The target is a thioredoxin-like fold domain-containing protein from Oceanobacillus.

Target sequence: MRINDTLPENLHRQGKWYQGRSVQLGKPLLIVFWSVSCDSCSVAMRQLSKLQNNFSDTQIILIHTPLVDEDNDLNKIRNKSSQFNVIASKIADTDESLSQLFRVKYVPAFYLFDQESKLRFSQSGKSNTSLLENKIARLSRR

Starting binder: SQEEIDRRKAEKAYEEAREMAKKGASREEVARFLRHAMLRAGSEALANLYEEALKRALRDFFQ

Structure prediction before any mutation:
Amino acid sequence: MRINDTLPENLHRQGKWYQGRSVQLGKPLLIVFWSVSCDSCSVAMRQLSKLQNNFSDTQIILIHTPLVDEDNDLNKIRNKSSQFNVIASKIADTDESLSQLFRVKYVPAFYLFDQESKLRFSQSGKSNTSLLENKIARLSRR
Amino acid sequence: SQEEIDRRKAEKAYEEAREMAKKGASREEVARFLRHAMLRAGSEALANLYEEALKRALRDFFQ
């Protein structure tokens, strides 16, 4: 995805939503791709959990994408995501359609959409979320 | 060098994809194999090399 791309309108029809089922329009949205096989993803989620306490209206969707076929174990996905302490809707991208739609190359991957559902920031391969926090703060002040 | 190691990994994956295609693997099976290698790459540089291998493999084996 590129800056200013619109959030895919058919997101709710893709993947297996195993927590939450809706996106509220008119508010910022943070999409995070992760995997049970991704060690740096756990570090990123702990930082995101701390960061989330400072968000006013930014919604979060966690999307699990498999790095190997064995990663598609919904029990492992559900159990590991519950340990992150991140308030979010959660999707298992078992057919990998969402990771292909976003053109994800490396996890963890973050996509920040503004109040008009336009992509304003993306980051992949890094567990440090301090730049992401700055971007979210800028959106809250717009 | 790390760059040479990364290039060899990507070339090995491309050749493995070729063998998969010769044995009757579908376009989607080959694409998934290389996409998983890309996602596991551990660095942006290696992930980019796997992405190129994926594009080459689909073009070379399934057009």

Every structure and effect described here is predicted by computation, and none has been measured.

## Variant 1: positions 39 and 40

Threonine in place of Leu39, with tryptophan in place of Arg40, is predicted to bind far more weakly than the starting binder, our first reference. In that binder's second helix, Leu39 rests against target Leu67, Val104 and Lys105. Arg40 touches target Leu67 and Val68 and hydrogen-bonds to the Leu67 backbone. The variant cannot be placed reliably on the target, and either replacement could be responsible.

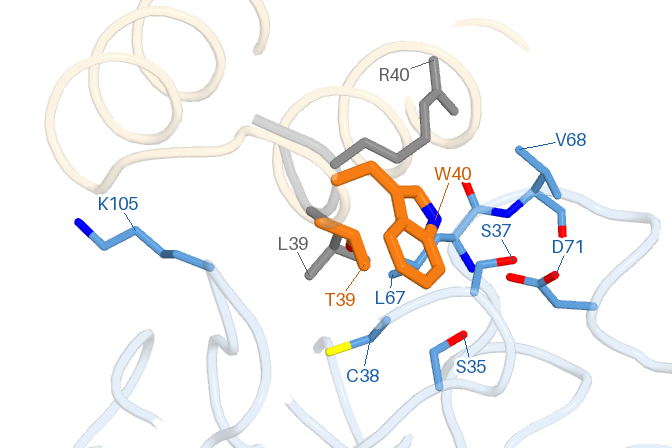
Thr39 and Trp40 overlaid on the reference pose near target Leu67, Val68 and Lys105, with old side chains gray, new ones orange and target residues blue. The close-ups each come from a single predicted structure, whose polar contacts are dashed; a bond that most other predictions lack is treated as absent in the text.

## Variant 2: positions 38 and 48

With tyrosine in place of Met38 and glutamine in place of Asn48, predicted binding suffers badly. Both original residues meet target Lys105: Met38 lies against it, and Asn48 hydrogen-bonds to it from the third helix. A bulky ring or a longer amide might spoil this arrangement, but no dependable pose emerges to show how.

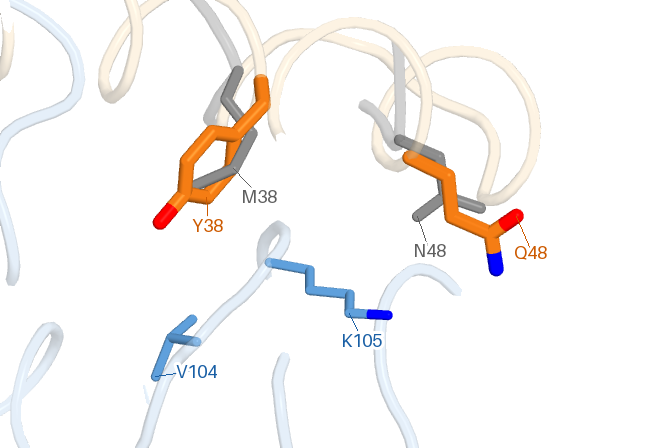
Tyr38 and Gln48 with target Val104 and Lys105.

## Variant 3: position 39

The variant with arginine in place of Leu39 is expected to bind much worse. Its placement is uncertain, but this single replacement suggests that the greasy patch around target Leu67 and Val104 accommodates leucine better than a long, charged side chain.

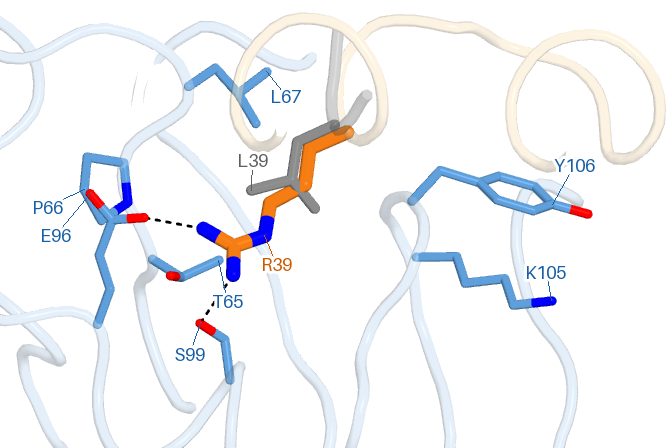
Arg39 with target Pro66, Leu67, Lys105 and Tyr106.

## Variant 4: position 39

Modelling puts isoleucine in place of Leu39 far below the reference, with no trustworthy pose. Isoleucine matches leucine in size and is also hydrophobic, but it branches closer to the backbone. The fit against target Leu67 and Val104 therefore seems to depend on shape too.

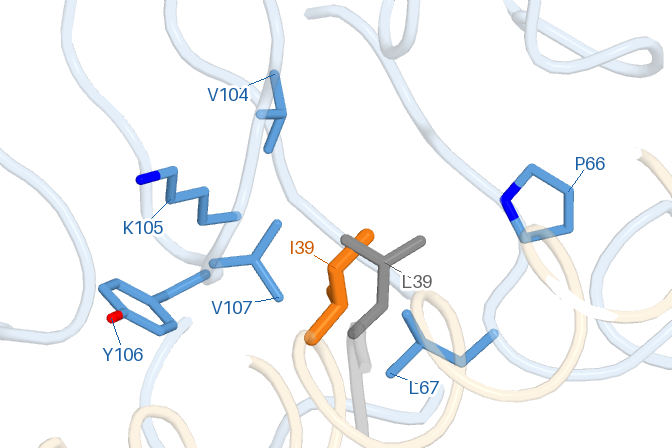
Ile39 with target Leu67, Val104 and Lys105.

## Variant 5: positions 35 and 48

Glycine in place of Arg35, with alanine in place of Asn48, is predicted to weaken binding greatly. Arg35 forms a salt bridge with target Glu96 and leans on target Gln100, while Asn48 hydrogen-bonds to target Lys105. Neither new residue can supply these polar interactions, and glycine may also loosen the helix. The pose is unresolved, as is each replacement's share of the loss.

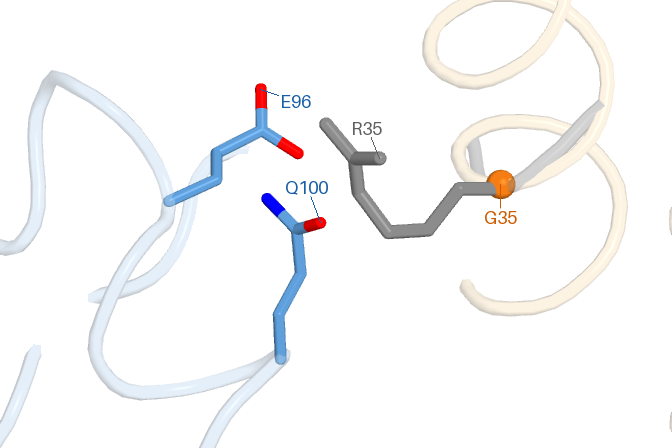
Gly35 overlaid on the reference pose near target Glu96 and Gln100.

## Variant 6: positions 40 and 43

With lysine in place of Arg40 and threonine in place of Ser43, predicted binding improves. Lys40 keeps the positive charge and the contact with target Leu67, but gives up the backbone hydrogen bond and the Val68 contact. Thr43, in a loop, only grazes target Tyr106, as serine did.

Elsewhere, binder Glu44 gains a backbone hydrogen bond to Tyr106, and binder Leu39 stops resting against target Lys105. A small resettling may explain the gain, though neither replacement can be credited alone. Both carry forward into the new reference.

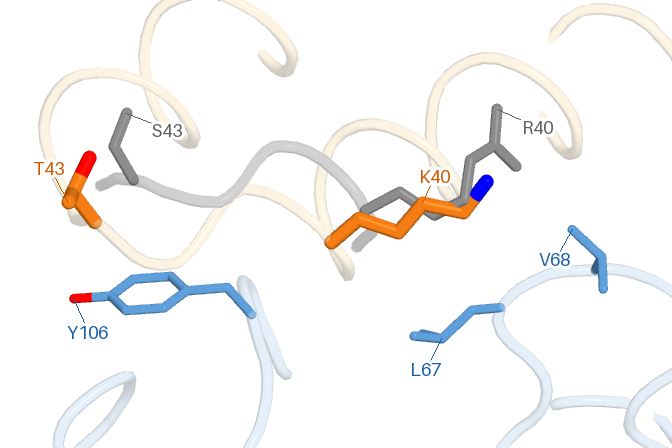
Lys40 and Thr43 with target Leu67, Val68 and Tyr106.

## Variant 7: position 35

The variant with valine in place of Arg35 is expected to bind far worse, and its pose is unreliable. Short and uncharged, valine cannot form the salt bridge to target Glu96. Because nothing else changes, the result points directly to Arg35 as important.

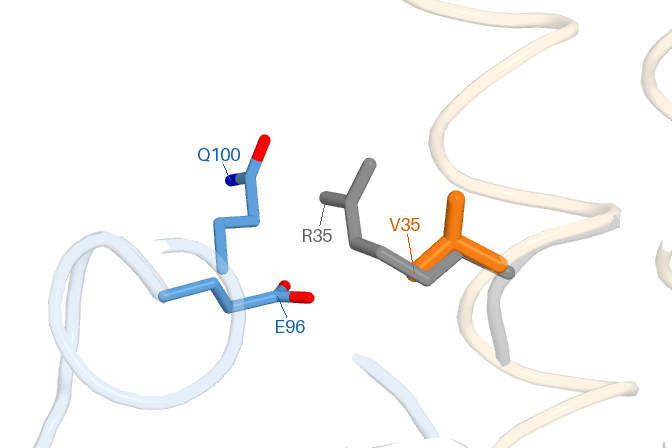
Val35 overlaid on the reference pose near target Glu96 and Gln100.

## Variant 8: positions 36 and 48

Asparagine in place of His36, with tyrosine in place of Asn48, falls far below the reference in predicted binding. His36 touches target Leu67, Val68 and Glu96, hydrogen-bonding to Glu96 and the Leu67 backbone. Asparagine may be too small to cover that surface, or tyrosine too large to inherit Asn48's bond to target Lys105. Without a credible pose, both remain conjectures.

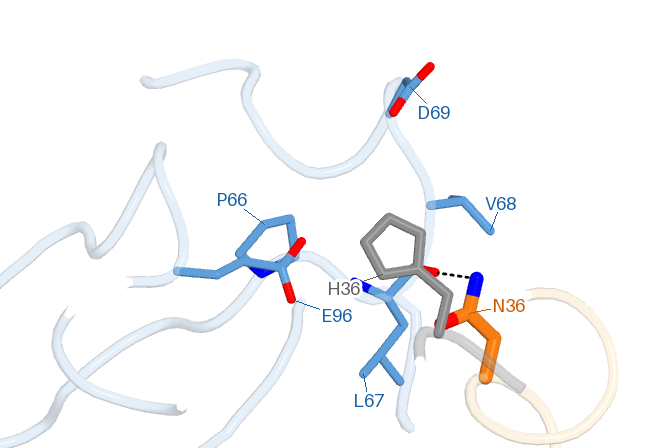
Asn36 with target Leu67, Val68, Asp69 and Glu96.

## Variant 9: position 35

Serine in place of Arg35 is predicted to weaken binding sharply, leaving the binder's placement in doubt. Serine is polar, yet fares poorly like valine. The site probably needs arginine's reach and charge to engage target Glu96 and Gln100.

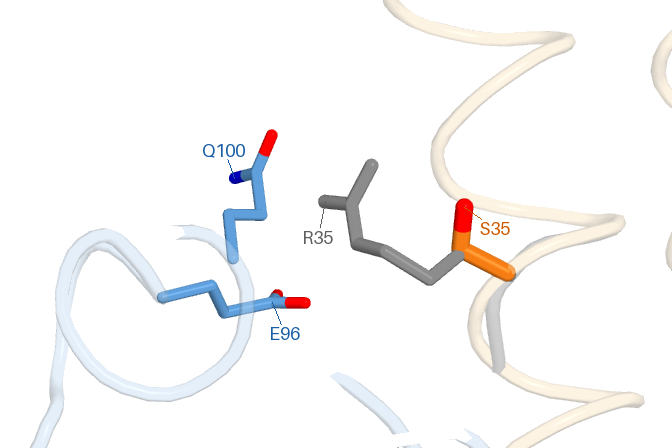
Ser35 overlaid on the reference pose near target Glu96 and Gln100.

## Variant 10: positions 35 and 39

With alanine in place of both Arg35 and Leu39, computed binding suffers heavily and no clear pose is found. Alanine suits a helix, but its methyl group can replace neither the salt bridge to target Glu96 nor leucine's contact with target Leu67 and Val104. Either loss could suffice.

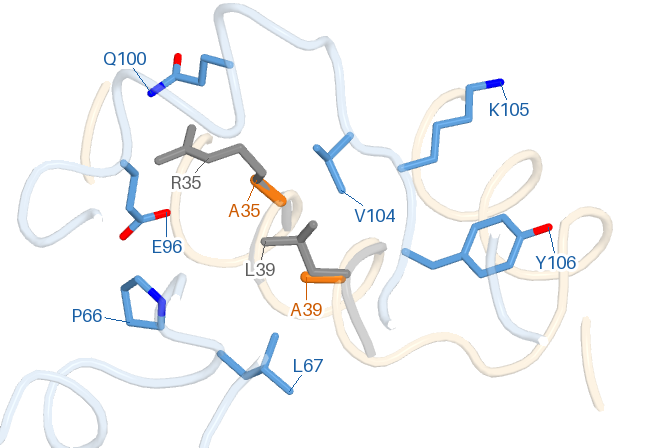
Ala35 and Ala39 overlaid on the reference pose near target Leu67, Glu96, Gln100 and Val104.

## Variant 11: positions 39 and 40

The variant with methionine in place of Leu39 and glutamate in place of Lys40 is expected to bind much worse. Both original residues touch target Leu67. Methionine trades leucine's compact fork for a flexible chain, while glutamate reverses the charge facing a partly acidic surface. The pose is uncertain, and the two effects cannot be separated.

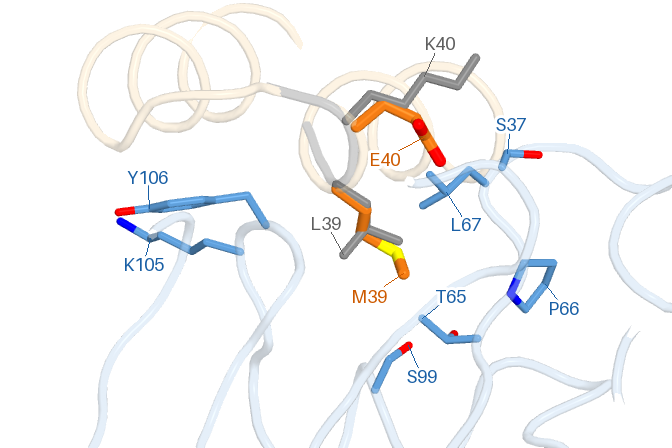
Met39 and Glu40 overlaid on the reference pose near target Pro66, Leu67 and Lys105.

## Variant 12: position 39

Modelling places arginine in place of Leu39, now tried in the updated reference, far below it. Here Leu39 makes backbone-to-backbone hydrogen bonds with target Lys105 and Val107, besides touching Leu67 and Val104. The variant again lacks a dependable pose, perhaps because an ill-fitting side chain also keeps the backbones apart.

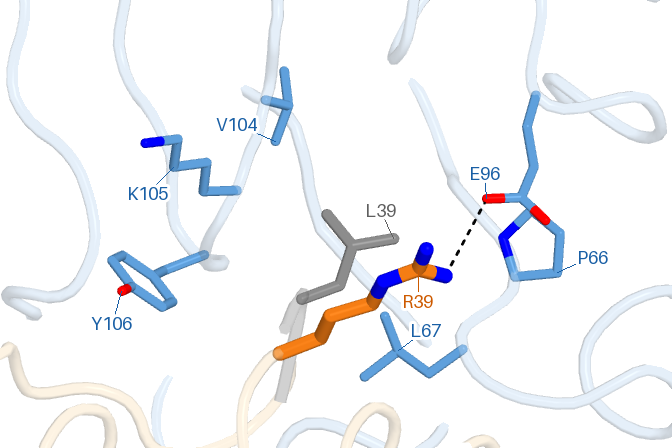
Arg39 with target Leu67, Val104, Lys105 and Tyr106.

## Variant 13: positions 45 and 49

Serine in place of Ala45, with alanine in place of Leu49, is predicted to strengthen binding. Both positions lie in the third helix and make no lasting contact with the target before or after, so the contacts do not explain the gain. An effect on how the helix sits is possible. Both replacements join the reference.

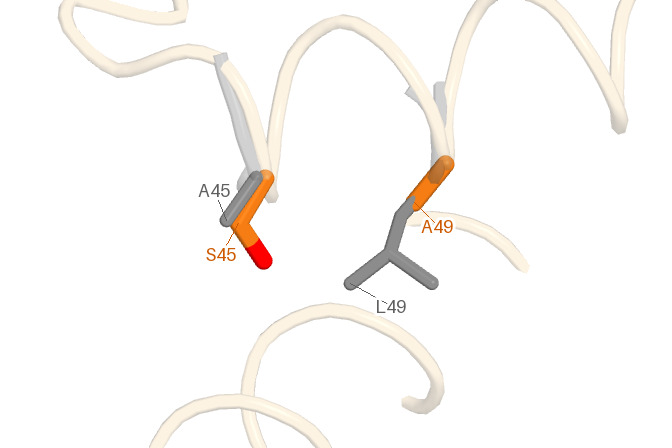
Ser45 and Ala49, with no target residue close enough to be drawn.

## Variant 14: positions 38 and 40

With glutamine in place of Met38 and tyrosine in place of Lys40, predicted binding drops steeply. Glutamine offers target Lys105 a more polar surface than methionine did, and tyrosine puts a rigid ring where a flexible chain met target Leu67. Either might interfere, but the complex is too uncertain to tell.

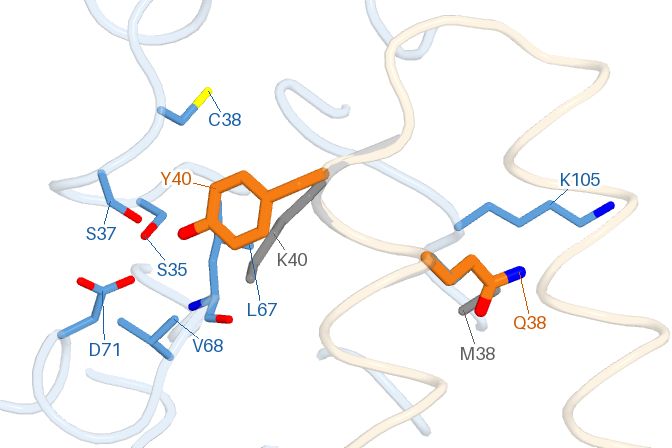
Gln38 and Tyr40 overlaid on the reference pose near target Leu67, Val68 and Lys105.

## Variant 15: positions 35 and 40

The variant with phenylalanine in place of Arg35 and isoleucine in place of Lys40 is expected to bind far worse, with no settled pose. Two positive side chains facing target Glu96 and Leu67 become hydrophobic. Losing the Glu96 salt bridge would fit every earlier replacement of Arg35, although isoleucine may contribute.

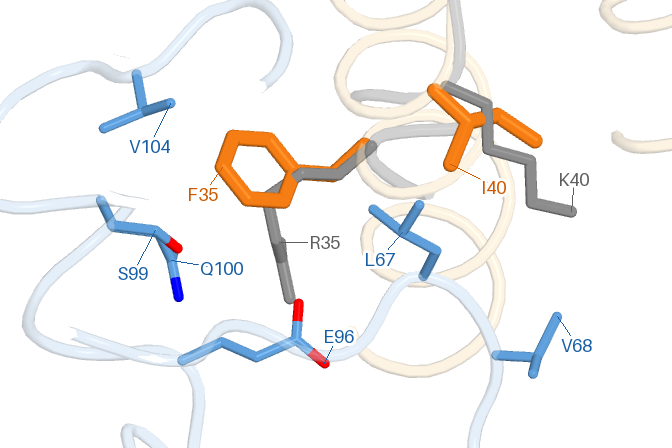
Phe35 and Ile40 overlaid on the reference pose near target Leu67, Val68, Glu96 and Gln100.

## Variant 16: position 36

Arginine in place of His36 rises above the reference in predicted binding. It keeps the contacts with target Leu67 and Val68, and exchanges histidine's hydrogen bonds for salt bridges to target Asp69 and Glu96. Binder Arg32 loses its own bridge to Asp69. The long, positive side chain appears to suit a site where greasy residues adjoin two acids. Arg36 joins the reference.

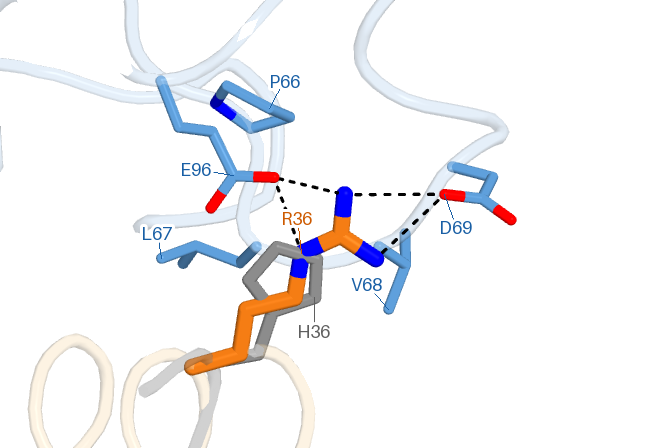
Arg36 with target Leu67, Val68, Asp69 and Glu96.

## Variant 17: positions 16 and 41

Lysine in place of Glu16, with serine in place of Ala41, is predicted to leave binding about the same. Position 16, in the first helix, has no persistent target contact with either charge, and position 41 only brushes target Tyr106 with either side chain. Such peripheral positions plausibly matter little, and neither replacement is kept.

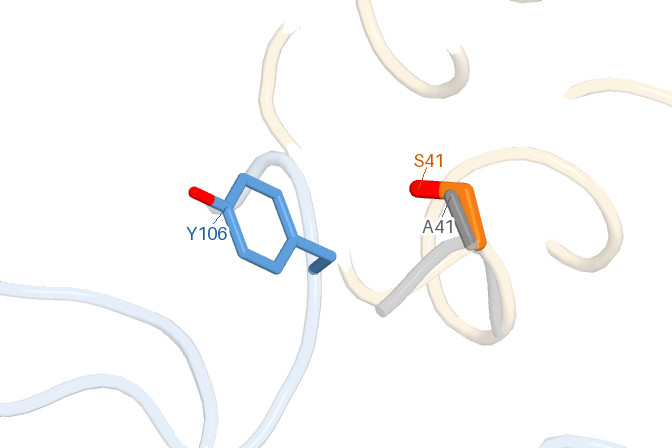
Ser41 with target Tyr106.

## What the target asks of a binder

The best design is variant 16, which carries Arg36, Lys40, Thr43, Ser45 and Ala49. It has a confidently modelled interface and is predicted to bind far better than the starting binder.

Final binder: SQEEIDRRKAEKAYEEAREMAKKGASREEVARFLRRAMLKAGTESLANAYEEALKRALRDFFQ

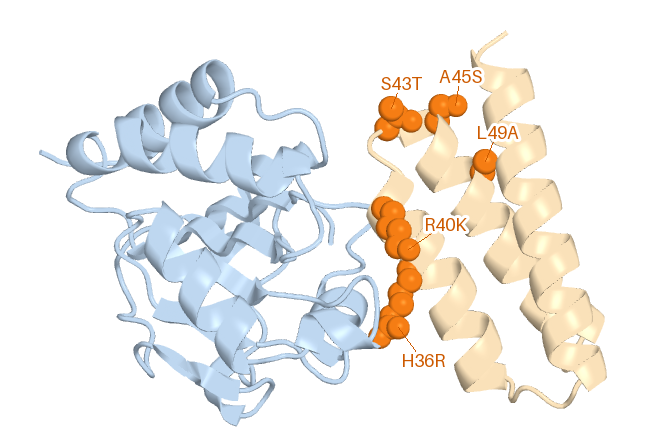
The final complex, with the target pale blue, the binder pale orange and side chains that differ from the start as orange spheres.

The predictions favor a second helix that presents positive side chains to the target's acids. In the final design, binder Arg32, Arg35 and Arg36 all pair with target Glu96, and Arg36 also reaches Asp69. Beside them, binder Leu39 fits against target Leu67 and Val104 while its backbone bonds to Lys105 and Val107. Single replacements give the firmest support to Arg35, Arg36 and Leu39.

Around this core, binder Lys40 touches target Leu67. Binder Met38, Asn48 and Glu51 hold target Lys105 through nonpolar contact, a hydrogen bond and a salt bridge respectively, while binder Glu44 and Ala47 meet target Tyr106.

The predictions argue against uncharged residues at binder position 35 and against replacing Leu39, even with isoleucine. More tentatively, since these were only changed in pairs, they favor keeping Met38 and Asn48 and avoiding aromatic, branched or acidic side chains at position 40.